Scientist: The target is the copper-binding protein CusF from Alphaproteobacteria: MKGMSGMAGMDKKAPAAKTGQGVGVITAIDAKANKLTIQHGPIPAVGWPAMTVAFKANPPTLLRGLRVGQRIGFDVKTQGMAAEVTAVRPQ

The starting nanobody, numbered sequentially along its chain, is: QVQLAESGGGLVQPGGSLRLSCSASGGTSGIAAMGWYRQAPGKQRELVASIFMNPGGVTNYADSVKGRFTISRDNVEKRVYLEMNNLKPEDTAVYYCNALKDADYYWGQGTQVTVSS

Colleague: All structures and mutation effects here are computed predictions, not measurements.

Scientist: The first step changes the binder's Leu100 to Met and Tyr105 to Trp, both in CDR3. What happens?

Colleague: Leu100 rests against the target's Trp48, and Tyr105 against its Ala82. The variant is predicted to bind much worse, so the starting design remains our template, the best so far. No reliable pose emerges. Tryptophan may be too bulky here, but either mutation could be responsible.

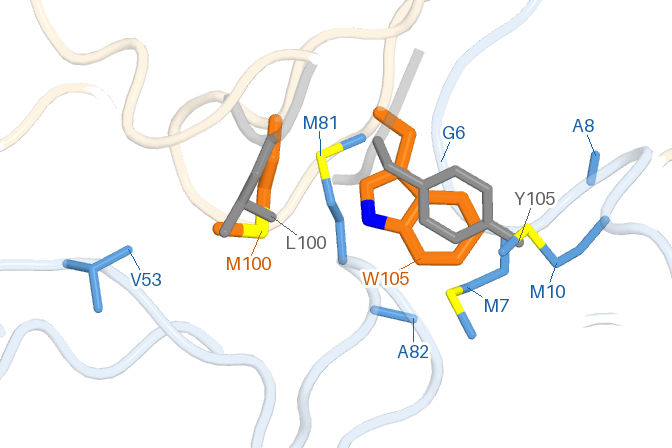
Tyr105 to Trp and Leu100 to Met near the target's Val53, Met81 and Ala82, with old side chains gray, new ones orange and target residues blue. The close-ups each come from a single predicted structure, whose polar contacts are dashed; the text counts only contacts that most of the models share.

Scientist: What about Ala32 to Gln in CDR1, with Tyr105 to Gln?

Colleague: Ala32 contacts the target's Val53, and Tyr105 its Ala82. Predicted binding is much better, and this becomes the template. Gln32 keeps the Val53 contact and reaches the target's Ala54, hydrogen bonding to its backbone, while Gln105 still meets Ala82. The binder's framework residues Tyr37 and Leu47 gain packing against the target's Met81, though its Asn54 and Ala103 lose some elsewhere. The new hydrogen bond plausibly helps, but the mutations share the credit.

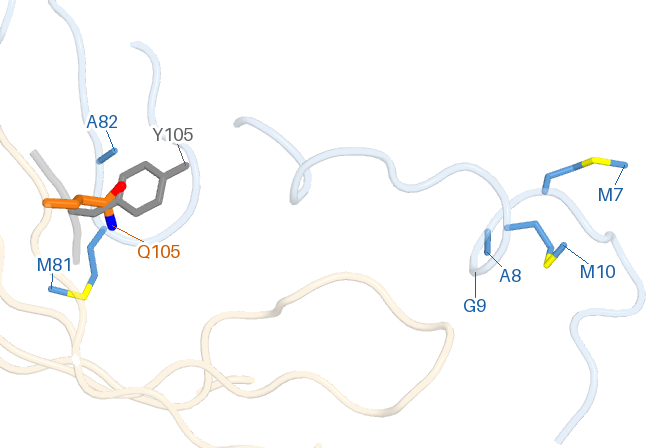
Tyr105 to Gln beside the target's Met81 and Ala82.

Scientist: And Asn54 to Ser in CDR2, with Ala103 to Pro in CDR3?

Colleague: Asn54 grazes the target's Ala50 and Met51, while Ala103 nestles against its Lys35, Ala54 and Phe55. The pair is predicted to bind far worse and is dropped. There is no dependable pose, but proline restricts the backbone and might distort this close-fitting loop.

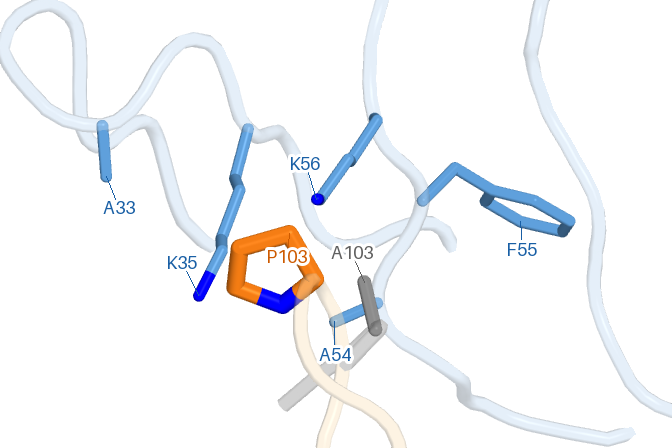
Ala103 to Pro, overlaid on the template's pose, near the target's Lys35, Ala54 and Phe55.

Scientist: How do Ala33 to Val in CDR1 and Asn98 to Leu in CDR3 fare?

Colleague: Ala33 brushes the target's Met81, and Asn98 sits against it. The prediction is worse binding, so the template stays. Both new side chains pack against Met81, but the binder's Leu100 loses its own contact there. They may simply crowd out a neighbor.

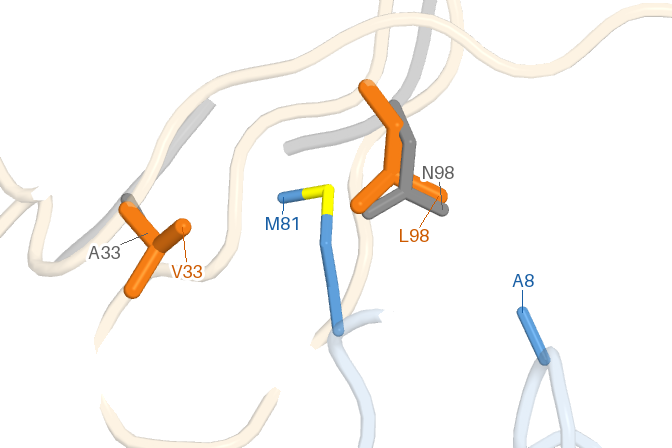
Asn98 to Leu and Ala33 to Val around the target's Met81.

Scientist: Next is Asn54 to Leu with Pro55 to Gly, both in CDR2.

Colleague: Asn54 lies just within reach of the target's Ala50 and Met51, and Pro55 has no lasting contact. This version is predicted to bind better, and both mutations carry forward. Leu54 only skims the target's Thr52 and Val53, and Gly55 makes no stable contact, so the contacts explain little. Glycine may let the loop settle differently.

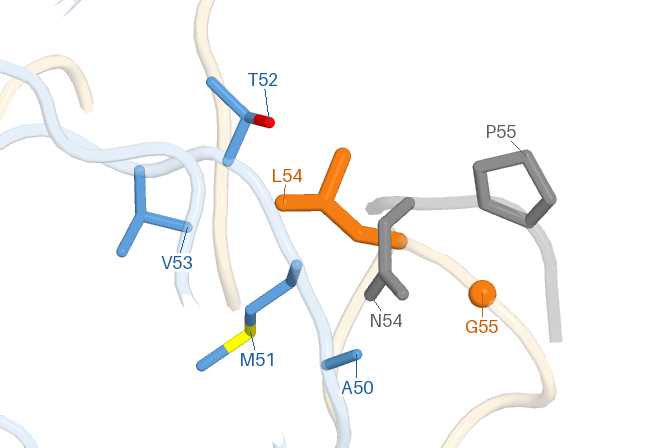
Asn54 to Leu and Pro55 to Gly near the target's Ala50, Met51, Thr52 and Val53.

Scientist: What of Met34 to Leu in CDR1 and Asp102 to Asn in CDR3?

Colleague: Met34 is at the fringe of the target's Met81, and Asp102 has a backbone hydrogen bond with its Lys35. Predicted binding is essentially unchanged, and the template stands. Both contacts persist, though the binder's Gln32 loses some packing. A backbone bond needs no charged side chain, which may explain the tolerance.

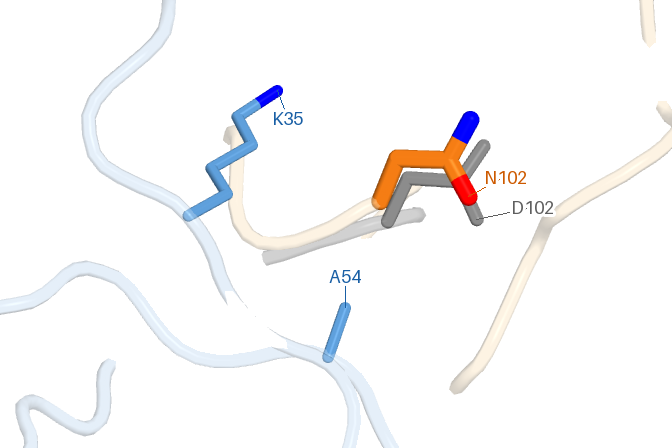
Asp102 to Asn beside the target's Lys35 and Ala54.

Scientist: Suppose we take Gln32 to Ala, Ala103 to Gly and Gln105 to Glu.

Colleague: Gln32 contacts the target's Val53 and hydrogen bonds to Ala54, Ala103 fits against its Lys35, Ala54 and Phe55, and Gln105 grazes its Met81 and Ala82. The trio is predicted to bind much worse and is discarded. Glu105 packs against Ala82, but Ala32 and Gly103 retain only glancing contacts. Shortening both probably loosens the hold around the target's Ala54.

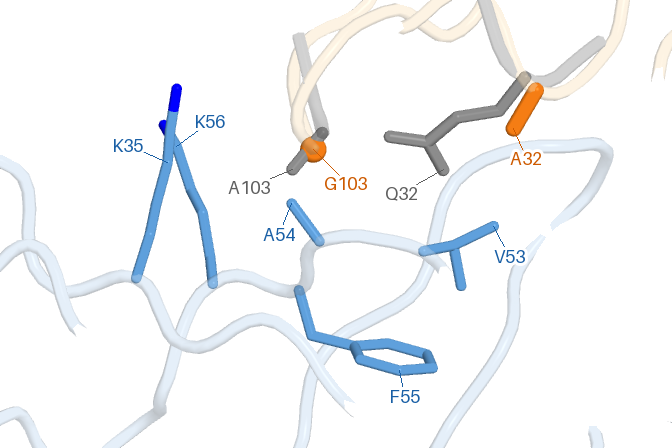
Ala103 to Gly and Gln32 to Ala near the target's Lys35, Val53, Ala54 and Phe55.

Scientist: Now Phe52 to Leu and Met53 to Ile in CDR2, plus Asp102 to Asn again?

Colleague: Phe52 lies against the target's Trp48 and Met51, Met53 has no regular partner, and Asp102 has its backbone bond with the target's Lys35. Better binding is predicted, and all three join the template. Leu52 keeps only Met51, Ile53 stays clear of the target, and Asn102 preserves the bond. The binder's Leu54 now packs against the target's Val53, so a smaller residue 52 may let CDR2 seat better, though no step isolates it.

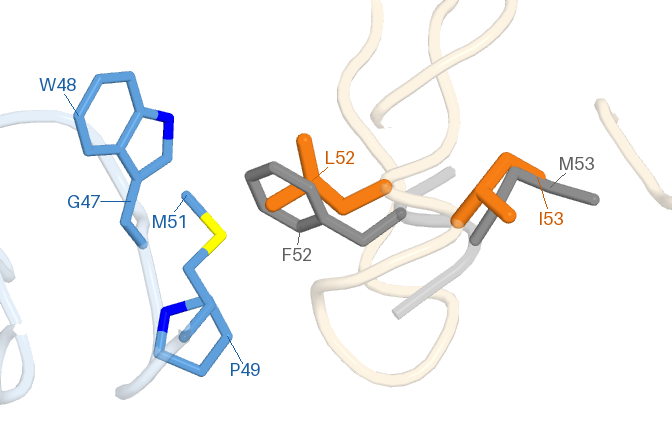
Phe52 to Leu and Met53 to Ile near the target's Trp48, Pro49 and Met51.

Scientist: How about Gln32 to Tyr, Ser50 to Asn in CDR2, and Leu100 to Phe?

Colleague: Gln32 holds the target's Val53 and Ala54, while Ser50 and Leu100 both contact its Met81. This is predicted to bind far worse, leaving the template as it is. No trustworthy pose forms. All three side chains grow, so crowding is plausible.

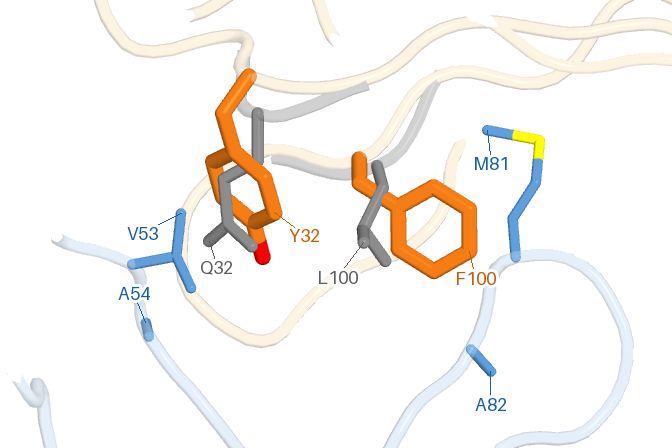
Gln32 to Tyr and Leu100 to Phe, overlaid on the template's pose, near the target's Val53, Ala54 and Met81.

Scientist: And Ala33 to Thr with Ala103 to Thr?

Colleague: Ala33 lightly touches the target's Met81, and Ala103 is tucked against its Lys35, Ala54 and Phe55. Predicted binding is much worse, so neither is kept. The pose is uncertain, but threonine branches next to the backbone and may not fit where alanine does.

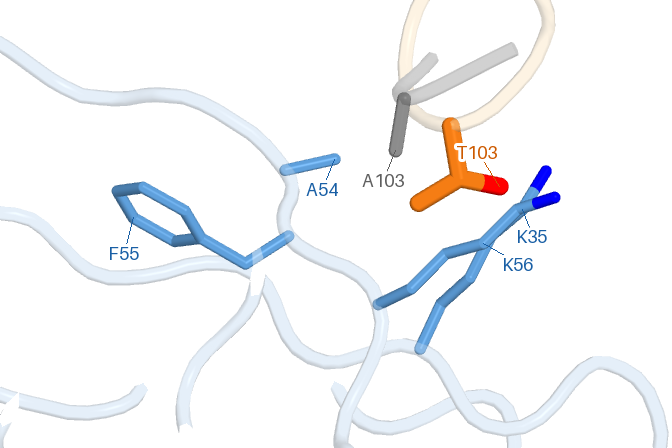
Ala103 to Thr, overlaid on the template's pose, near the target's Lys35, Ala54 and Phe55.

Scientist: What do Gly35 to Leu in CDR1 and Leu54 to Val do?

Colleague: Gly35 borders the target's Met81, and Leu54 leans on its Val53. They are predicted to bind far worse and are set aside. The binder shifts, and Val54 merely brushes the target's Thr52. Leu35 reaches Met81, but the binder's Leu47 and Asn98 lose their packing there, and Tyr37 its hydrogen bond. Leucine probably fills space that Met81 needs.

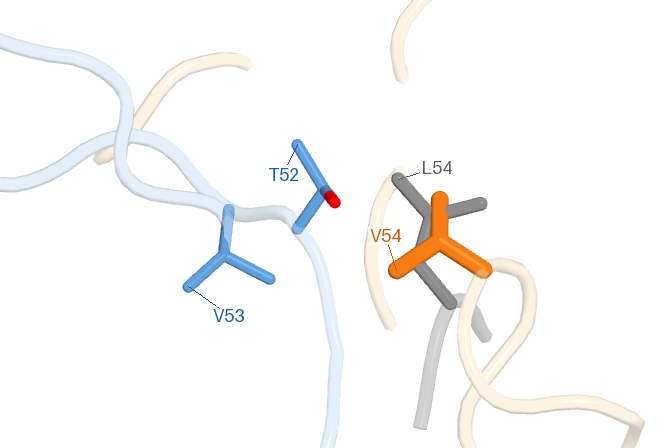
Leu54 to Val beside the target's Thr52 and Val53.

Scientist: Then Gln32 to Phe, Leu52 to Val and Leu100 to Trp?

Colleague: Gln32 engages the target's Val53 and Ala54, Leu52 its Met51, and Leu100 its Met81. The prediction is much worse binding, and the template holds. Without a credible pose the cause is unclear, though phenylalanine cannot form glutamine's hydrogen bond and tryptophan needs far more room than leucine.

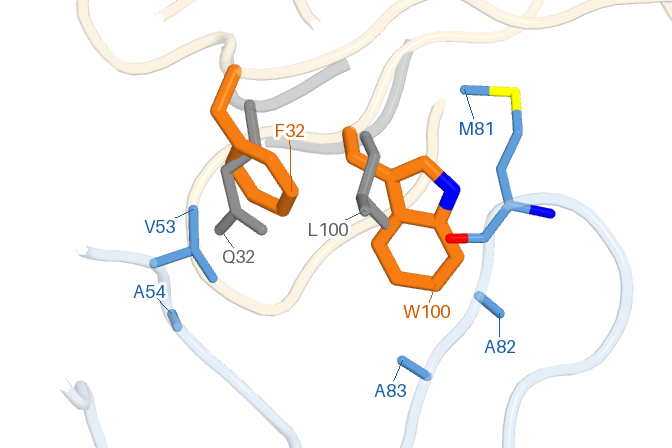
Leu100 to Trp and Gln32 to Phe, overlaid on the template's pose, near the target's Val53, Ala54 and Met81.

Scientist: What follows from Leu52 to His and Gln105 to Ala?

Colleague: Leu52 rests on the target's Met51, and Gln105 skims its Met81 and Ala82. This pair is predicted to bind far worse and is not adopted. His52 keeps Met51 and adds packing and a hydrogen bond with the target's Trp48. However, the pose moves, Ala103 loses its packing on the target's Lys35, and Ala105 only grazes its Gly3 and Met4. The new bond apparently cannot offset that rearrangement.

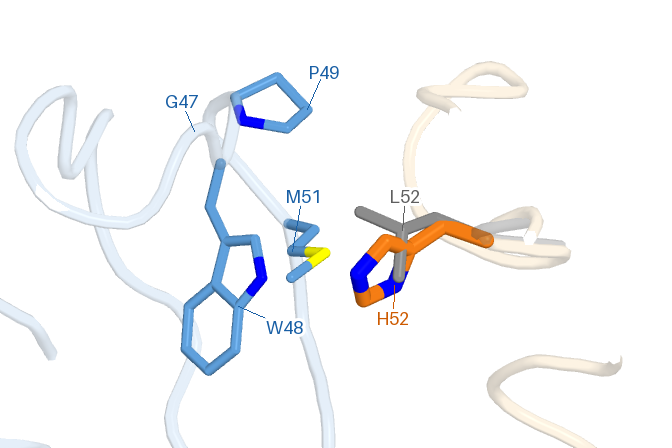
Leu52 to His near the target's Trp48, Pro49 and Met51.

Scientist: Consider Gln32 to Ile, with Val58 to Trp in CDR2.

Colleague: Gln32 meets the target's Val53 and bonds to its Ala54, while Val58 sits on its Pro49. Much worse binding is predicted, so we keep the template. In a shifted pose, Ile32 keeps Val53 but lacks the hydrogen bond, Trp58 moves to the target's Gly47, and Leu54 leaves the target's Val53. Both the missing bond and the added bulk could contribute.

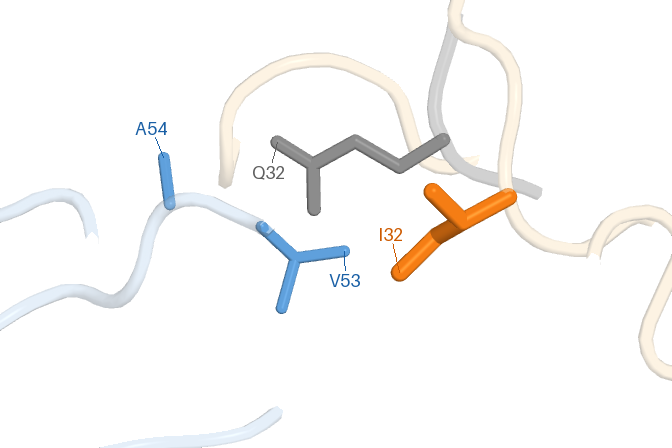
Gln32 to Ile beside the target's Val53 and Ala54.

Scientist: What about Gly35 to Thr, Val58 to Leu and, in CDR3, Asp104 to Gly?

Colleague: Gly35 is close to the target's Met81, Val58 contacts its Pro49, and Asp104 forms salt bridges with its Lys35 and Lys56. The combination is predicted to bind far worse and is dropped. No convincing pose appears. Glycine cannot pair with the lysines, a likely cost, though the other mutations may matter too.

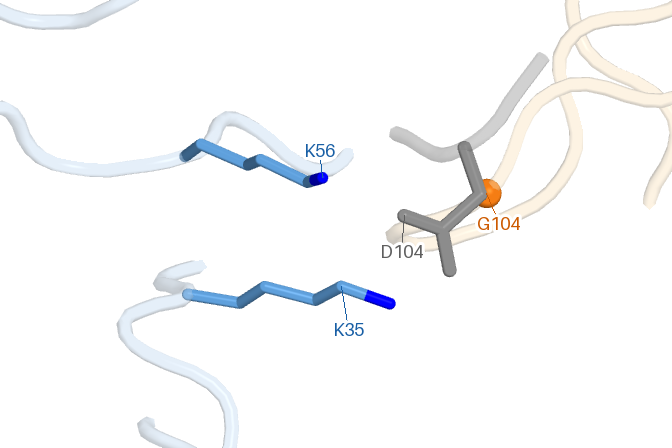
Asp104 to Gly, overlaid on the template's pose, near the target's Lys35 and Lys56.

Scientist: And Gly55 to Leu with Val58 to Tyr?

Colleague: Gly55 brushes the target's Pro49 and Met51, and Val58 lies against Pro49. Predicted binding is worse, and the template is unchanged. Tyr58 keeps Pro49 and Leu55 makes only faint contacts, but the pose shifts and Leu54 again leaves the target's Val53. Extra bulk may unseat CDR2.

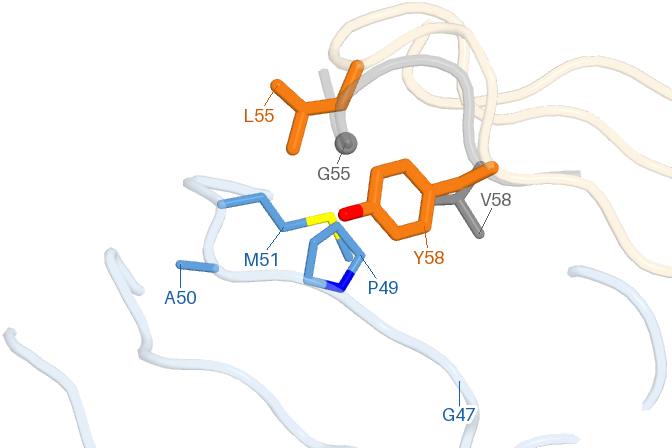
Gly55 to Leu and Val58 to Tyr near the target's Pro49, Ala50 and Met51.

Scientist: Which design comes out best?

Colleague: The one combining Ala32 to Gln, Phe52 to Leu, Met53 to Ile, Asn54 to Leu, Pro55 to Gly, Asp102 to Asn and Tyr105 to Gln. It is predicted to bind much better than the start, with a confidently modelled interface: QVQLAESGGGLVQPGGSLRLSCSASGGTSGIQAMGWYRQAPGKQRELVASILILGGGVTNYADSVKGRFTISRDNVEKRVYLEMNNLKPEDTAVYYCNALKNADQYWGQGTQVTVSS

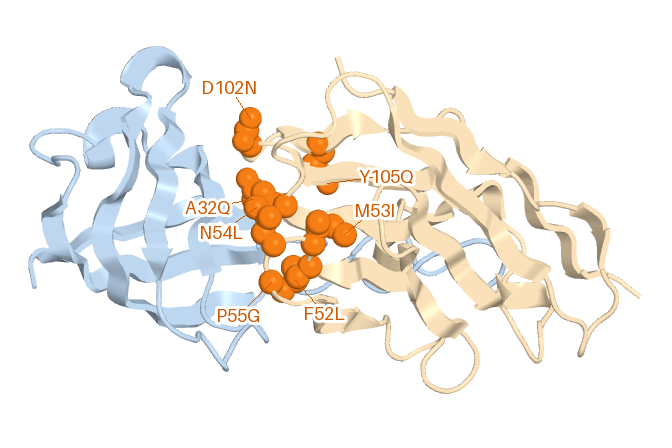
The final complex, with the target pale blue, the binder pale orange and side chains that differ from the start as orange spheres.

Scientist: So what does this target want from a binder?

Colleague: The predictions favor glutamine at binder position 32, hydrogen bonding to the backbone of the target's Ala54, alanine at 103 fitting closely nearby, and an acidic residue at 104 for the target's Lys35 and Lys56. Position 102 contributes through its backbone and accepts Asp or Asn.

In CDR2, they favor moderate aliphatic side chains: Leu52, Leu54 and Val58 against the target's Met51, Val53 and Pro49, respectively, with glycine at 55. The target's Met81 is cradled by the binder's Tyr37, Leu47, Ser50, Asn98 and Leu100, and small residues at 33 and 35 seem to leave it room.

They disfavor crowding Met81, aromatic rings at 32, 58 or 100, and replacing Gln32 or Ala103. Since the mutations always come in groups, each single-position preference is an inference.